Substitutions in a nanobody directed at a HigA antitoxin

The target was a HigA-family addiction module antidote protein from Burkholderiales, and the binder was a 116-residue nanobody.

Target sequence: MTPMHNPPHPGAVLSDWLEGLDGITITAFAAHLGVTRATLSRILNGHASITPDIAIRLEEALGASREMWCGMQMAYDLWIAAQKPRKRIEPLARPATAVKKEDTTGA

Starting nanobody: QVQLVESGGGLVRTGGSLRLSCAASGSFSRILLTKWYRQAPGLQREWIATILDGGTTKYASSVEGRFTGSRENEETVYLYLNNLEPEDTAVYYCEVLIYPTYAFYWGQGTQVTVSS

Predicted complex (target, then binder):
């Protein structure tokens, strides 16, 4: 399988991690996290986002940081959104950007 | 630019040990998650270990008890290969999730050869 350079859905990473655990079921892991099986299943299948609440629970359960999970979700969401056709939005008139010299008030 | 370099491979006898390293470089590069794979000639690539950014590790059954992954720091992860056998002969790769891109990158691989 070709390595993926695009940000993955974090559910795929979580699903891959769970595959190697000795027979823990989605039901058992959901119970461990304190969420419904349906909630966890949708995340694993890429049909729901990892929310900050889920990211905190995953950090407690697995040790991987909440920032890792949330960052992965943000990166995935941005990548997916950027792939969709969009009308170009014209920039607003941009103020001139100049390096402002500090005002010398030695006087 | 992120650059990823595996190193530490080599030729060892059966029962020997090696330490592989996976190191990222580049501005603001941090390894968030490492997956180790290996590929022997003519075989499919095999997952062997995952190391999370908190240090928690998981191993394939084929290597559990013999291989140990550890996080040295934000840019470097090690995989210790112990009690090597000829069937461990392969090119070893790391695949890493990198901050700030949150994308996976592959290294070029490092050859491990275990002689009888």
């Amino acid at each position: 399988m070709t390595p993926m350079h695009n940000p993955p859905h974090p559910g795929a990473v979580l699903s891959d991690w769970l595959e190697g655990l000795d027979g823990i079921t989605i039901t058992a892991f959901a119970a461990h996290l304190g969420v419904t099986r349906a909630t966890l299943s949708r995340i694993l299948n890429g049909h729901a986002s990892i929310t900050p609440d889920i990211a905190i629970r995953l950090e407690e359960a697995l040790g991987a940081s909440r920032e890792m999970w949330c960052g992965m979700q943000m990166a995935y969401d941005l990548w997916i959104a950027a792939q969709k056709p969009r009308k170009r939005i014209e920039p607003l008139a941009r103020p001139a950007t100049a390096v402002k010299k500090e005002d010398t008030t030695g006087a | 630019q992120v650059q990823l370099v595996e190193s530490g491979g080599g030729l060892v006898r059966t029962g020997g040990s090696l330490r592989l390293s996976c190191a990222a470089s580049g501005s603001f590069s941090r390894i968030l998650l490492t997956k180790w794979y290996r590929q022997a000639p003519g075989l499919q690539r095999e997952w062997i270990a995952t190391i999370l950014d908190g240090g928690t590790t998981k191993y394939a059954s084929s290597v559990e008890g013999r291989f140990t992954g550890s996080r040295e720091n934000e840019e470097t992860v090690y995989l210790y290969l112990n009690n090597l056998e000829p069937e461990d002969t392969a090119v070893y790769y790391c695949e890493v999730l990198i901050y700030p891109t949150y994308a996976f990158y592959w290294g070029q691989g490092t050859q491990v050869t275990v002689s009888s």

The site was a largely helical surface with adjoining loops. The nanobody's CDR2 lay against target W17 and L62 to S65, its CDR1 met D16 and M68, and its CDR3 covered P8, V13, G71, M72 and A75. Numbering is sequential along each chain, not by an antibody scheme. All structures and binding effects here are computed estimates that would need confirming by experiment.

Each variant was compared with the parent sequence, the best design up to that point.

1. The A103Q variant was built from the starting nanobody and was predicted to bind about equally well. In CDR3, alanine had only grazed target H5, N6 and P7. Glutamine hydrogen-bonded to the H5 backbone, perhaps gaining little because water competes for such bonds. Alanine was retained.

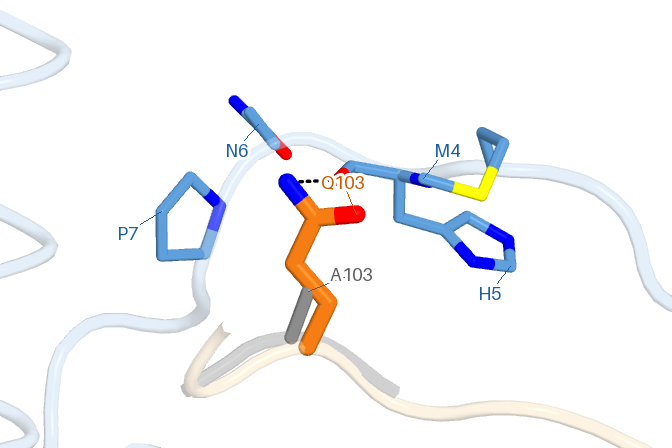
A103Q near target M4, H5, N6 and P7, with the old side chain gray, the new one orange and target residues blue. These views use one predicted model apiece and draw its polar contacts as dashes; the description keeps to bonds found in a majority of the models.

2. With G54P+L97N applied, predicted binding was greatly reduced, and no reliable complex emerged. Proline restricted the CDR2 backbone beside target G63 and A64, while asparagine replaced a CDR3 leucine that had rested on target M72. Either could have been responsible, and neither was kept.

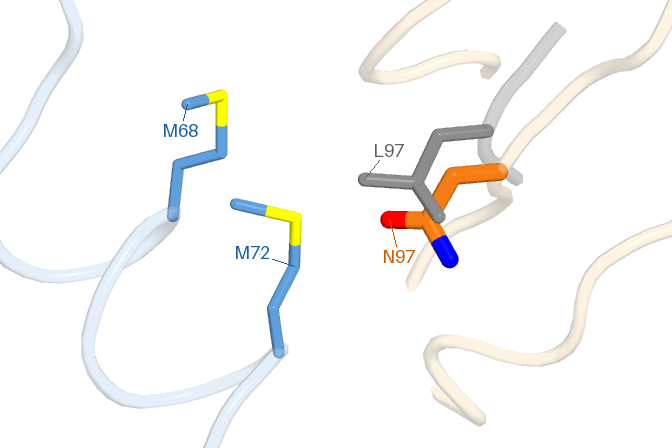
L97N beside target M68 and M72.

3. The G54P variant was dropped as a weaker predicted binder. Proline made no lasting contact, and its neighbor D53 lost its hold on target S65 and M68, suggesting a distorted loop. The milder loss than in variant 2 implied that L97N had also done harm.

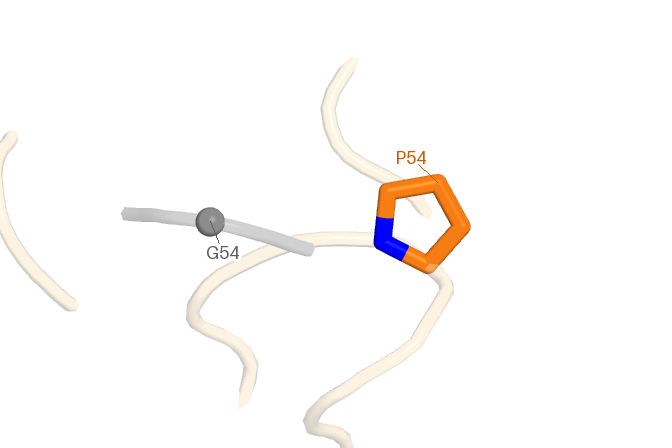
G54P, with the old binder superimposed on the new pose and no target residue close enough to draw.

4. The D53H+T101N variant was predicted to be a much weaker binder, without a dependable pose. In CDR2, D53 had hydrogen-bonded to the side chain and backbone of target S65 and touched M68. T101, in CDR3, had no stable contact, so histidine was the likelier, though unproven, cause. Both were discarded.

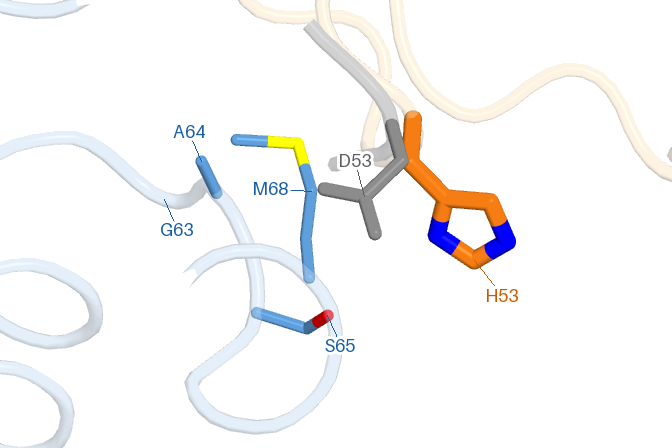
D53H overlaid on the earlier pose, near target G63, A64, S65 and M68.

5. With K35R applied, predicted binding was maintained. Arginine preserved the positive charge in CDR1 and the salt bridge to target D16. A new contact between binder Y105 and target M4 brought no clear advantage, so lysine stayed.

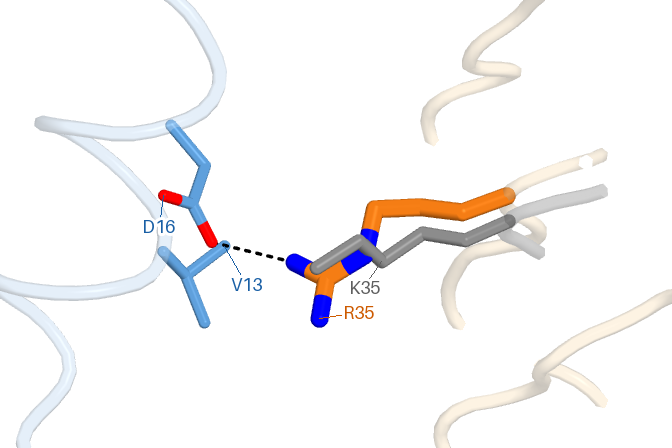
K35R beside target V13 and D16.

6. The D53L+F104W variant was rejected, with far poorer predicted binding and no trustworthy pose. Leucine's side chain could not hydrogen-bond to target S65, and tryptophan may have been too bulky where the CDR3 phenylalanine had met target P8 and V13. Their effects could not be separated.

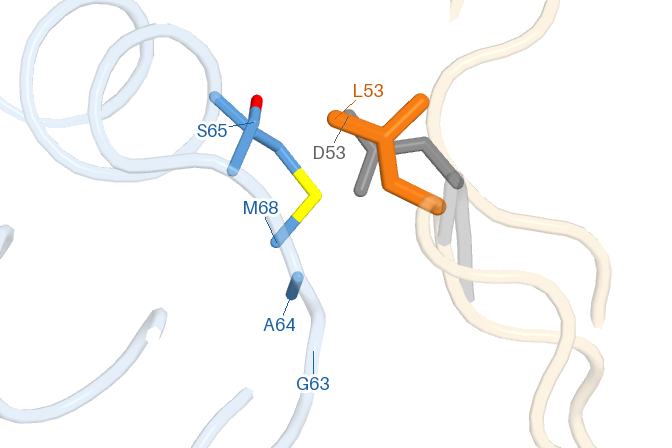
D53L overlaid on the earlier pose, near target G63, A64, S65 and M68.

7. The Y102N variant was modelled as a much weaker binder, could not be placed confidently, and was set aside. The CDR3 tyrosine had lain across target G71, M72 and A75. Small helix residues leave room for a flat ring, and the short, polar asparagine probably could not cover that surface.

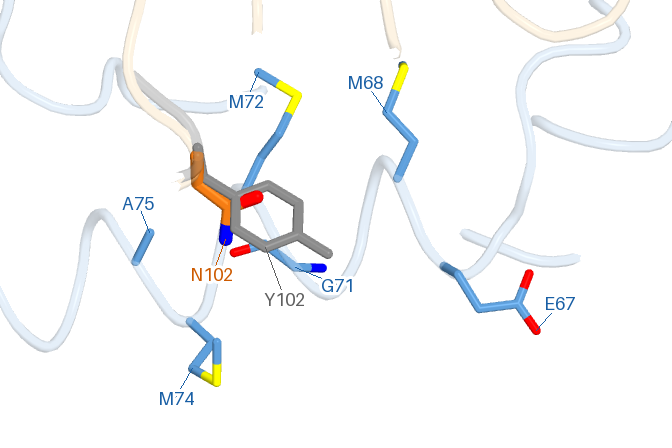
Y102N overlaid on the earlier pose, near target E67, M68, G71, M72, M74 and A75.

8. With D53S+F104Y applied, predicted binding fell sharply, leaving no convincing complex. Serine lacked aspartate's reach and charge at target S65, while tyrosine brought a hydroxyl toward the nonpolar P8 and V13. Either could have mattered, and the parent sequence was unchanged.

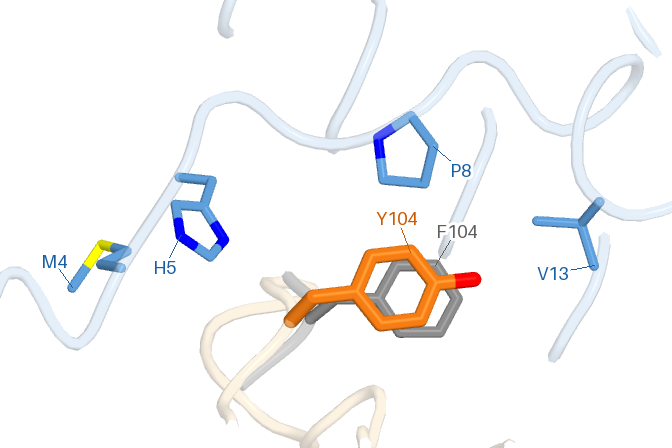
F104Y near target M4, H5, P8 and V13.

9. The G54L variant was kept as a stronger predicted binder and became the parent sequence. Where glycine had only brushed the target, leucine nestled against E59, G63, A64 and S65, with a backbone-to-backbone hydrogen bond to G63. Binder L52 also gained contacts with target L62 and G63, and binder L97 with M68. Leucine apparently filled vacant space without proline's backbone restriction.

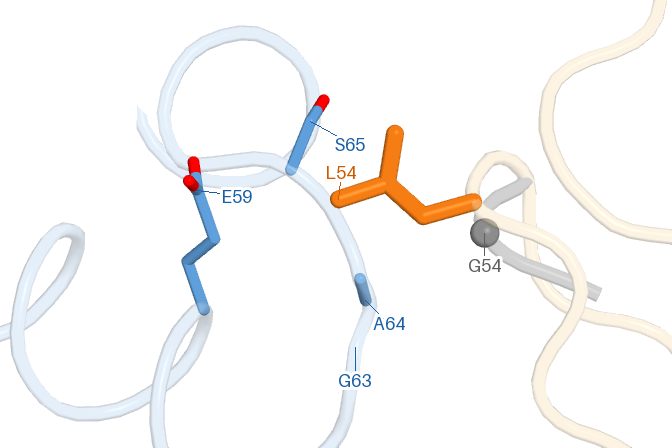
G54L beside target E59, G63, A64 and S65.

10. The L97F variant, built on this new parent, was predicted to be the weaker binder. Leucine had touched target M68 and M72, whereas phenylalanine left M68 for G71, M72 and A75. Despite some gains elsewhere, CDR2 lost contacts with target L21 and L62, suggesting that the ring shifted the nanobody. Leucine remained.

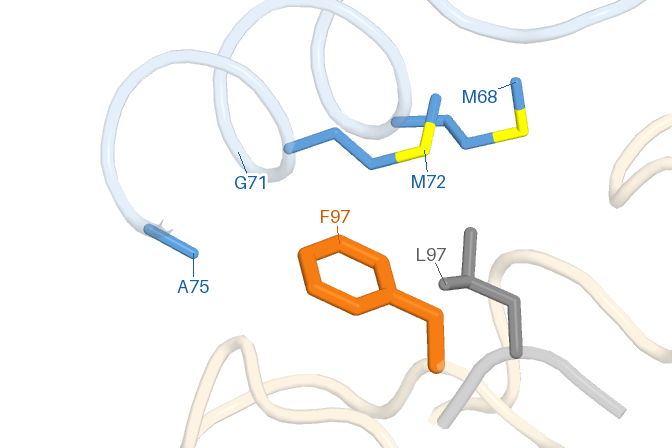
L97F near target M68, G71, M72 and A75.

11. With K35R+L54Y applied, predicted binding was severely reduced, and no credible pose remained. Arginine had been tolerated in variant 5, so suspicion fell on tyrosine, which may not have fitted leucine's place between target E59 and S65. Neither was carried forward.

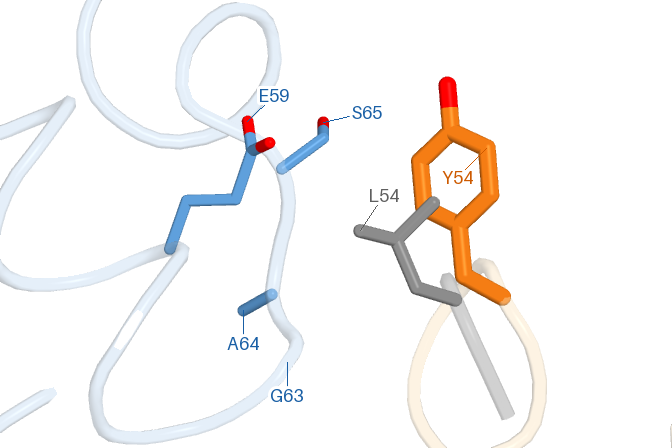
L54Y overlaid on the earlier pose, near target E59, G63, A64 and S65.

12. The F28N+L52S variant was adopted as the parent sequence, with better predicted binding. Position 28, in CDR1, made no stable contact before or after. Serine gave up leucine's packing on target W17 and L62, kept A64, and hydrogen-bonded to the G63 backbone. Binder T56 also bonded to that backbone, while L54 lost its bond there. A small polar residue seemed to suit this loop, although F28N may have contributed.

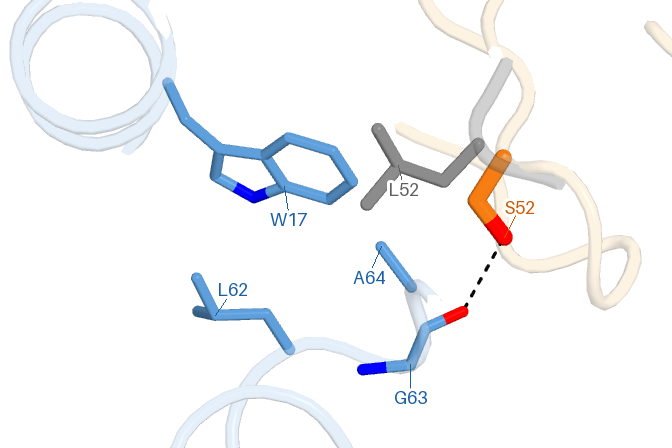
L52S near target W17, L62, G63 and A64.

13. The L97W variant was predicted to be much weaker than its parent and was abandoned. Tryptophan kept target M68 and M72 and added G71, but binder Y102 lost M72 and A75, and L32 lost M68. As with phenylalanine, extra bulk appeared to displace useful contacts.

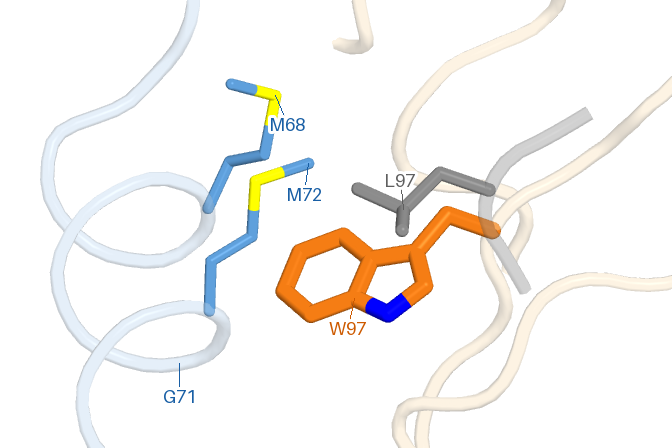
L97W beside target M68, G71 and M72.

14. With T50N+F104Y applied, predicted binding was reduced. In CDR2, asparagine kept threonine's contact with target W17 and added a hydrogen bond to its backbone. Tyrosine, however, held V13 but lost P8, and both the K35 salt bridge to target D16 and the L97 contact with target M68 disappeared. These losses probably outweighed the new bond, and neither substitution was kept.

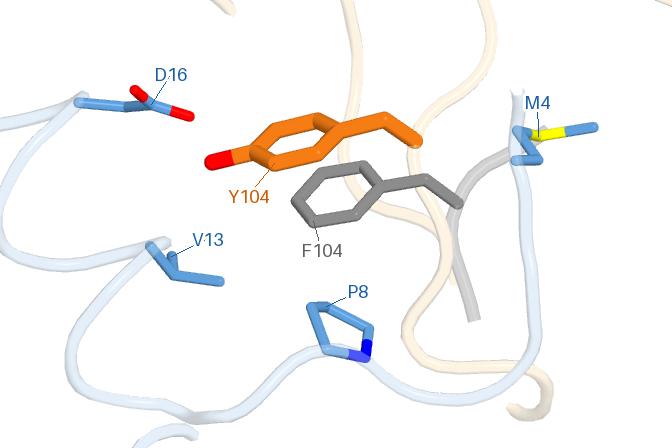
F104Y near target M4, P8, V13 and D16.

15. The K58F+T101F variant was retained as the new parent sequence, with stronger predicted binding. In CDR2, lysine had touched target W17 and L21, and phenylalanine extended this hydrophobic contact to L62. Threonine 101 had only skimmed target A75, whereas its replacement rested against P3. Both rings plausibly buried more nonpolar surface, but neither was tested alone.

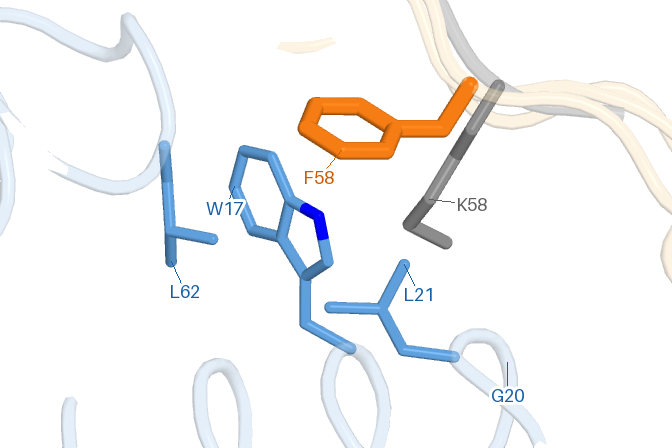
K58F beside target W17, G20, L21 and L62.

16. The S52L+F101T variant was predicted to be a far weaker binder and was discarded. Restoring these starting residues removed the hydrogen bond to target G63 and the packing on P3. Leucine regained target W17 and L62, but binder T50 lost W17 and F58 lost L62, suggesting that neighboring side chains competed for one patch.

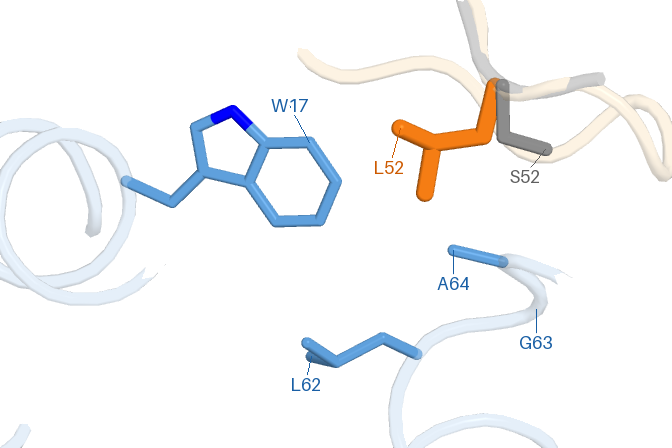
S52L near target W17, L62, G63 and A64.

17. With F58L applied, predicted binding was essentially unchanged. Leucine gave up target W17 and L62, kept L21 and added G20, while binder L54 regained target A64. An aromatic ring therefore seemed unnecessary here, although phenylalanine stayed in the parent sequence.

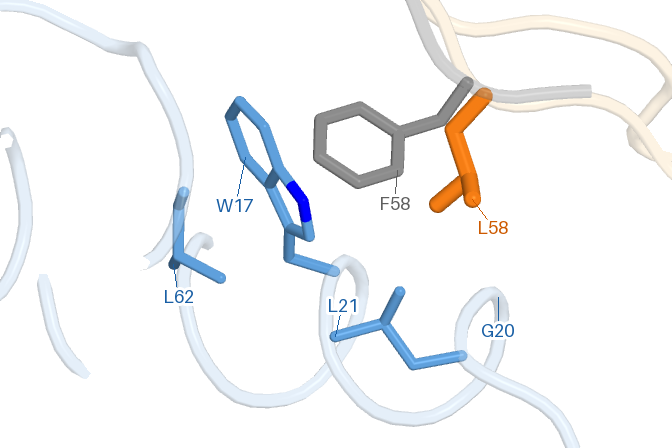
F58L near target W17, G20, L21 and L62.

18. The D53Y+L54N variant was dropped, with much poorer predicted binding and no reliable pose. It removed both the aspartate that bonded to target S65 and the leucine that covered E59, G63 and S65. Every replacement of D53 had now accompanied a large loss, though always alongside a second substitution.

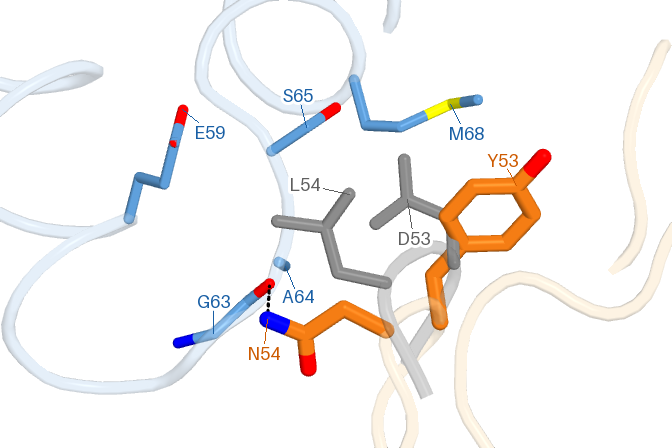
L54N and D53Y near target E59, G63, A64, S65 and M68.

The best design was variant 15, carrying F28N+L52S+G54L+K58F+T101F. It had a confidently modelled interface and was predicted to bind much more strongly than the starting nanobody.

Final nanobody: QVQLVESGGGLVRTGGSLRLSCAASGSNSRILLTKWYRQAPGLQREWIATISDLGTTFYASSVEGRFTGSRENEETVYLYLNNLEPEDTAVYYCEVLIYPFYAFYWGQGTQVTVSS

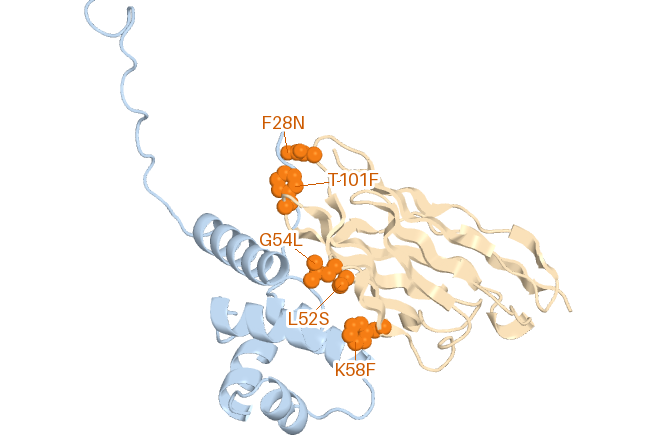
The final complex, with the target pale blue, the binder pale orange and side chains that differ from the start as orange spheres.

Against this target, the predictions favored a CDR2 that combined hydrogen bonding with close packing: serine at 52 for the target G63 backbone, aspartate at 53 for S65, leucine at 54 beside E59 and G63, and phenylalanine or leucine at 58 near L21. Lysine or arginine at binder position 35 complemented target D16. In CDR3, they favored leucine at 97 on the target's M68 and M72, tyrosine at 102 across G71 to A75, and phenylalanines at 101 for P3 and at 104 for P8 and V13. The evidence for positions 52, 53, 101 and 104 came only from paired substitutions. The predictions argued against proline and probably tyrosine at 54, aromatic bulk at 97, a small polar residue at 102, and replacing D53.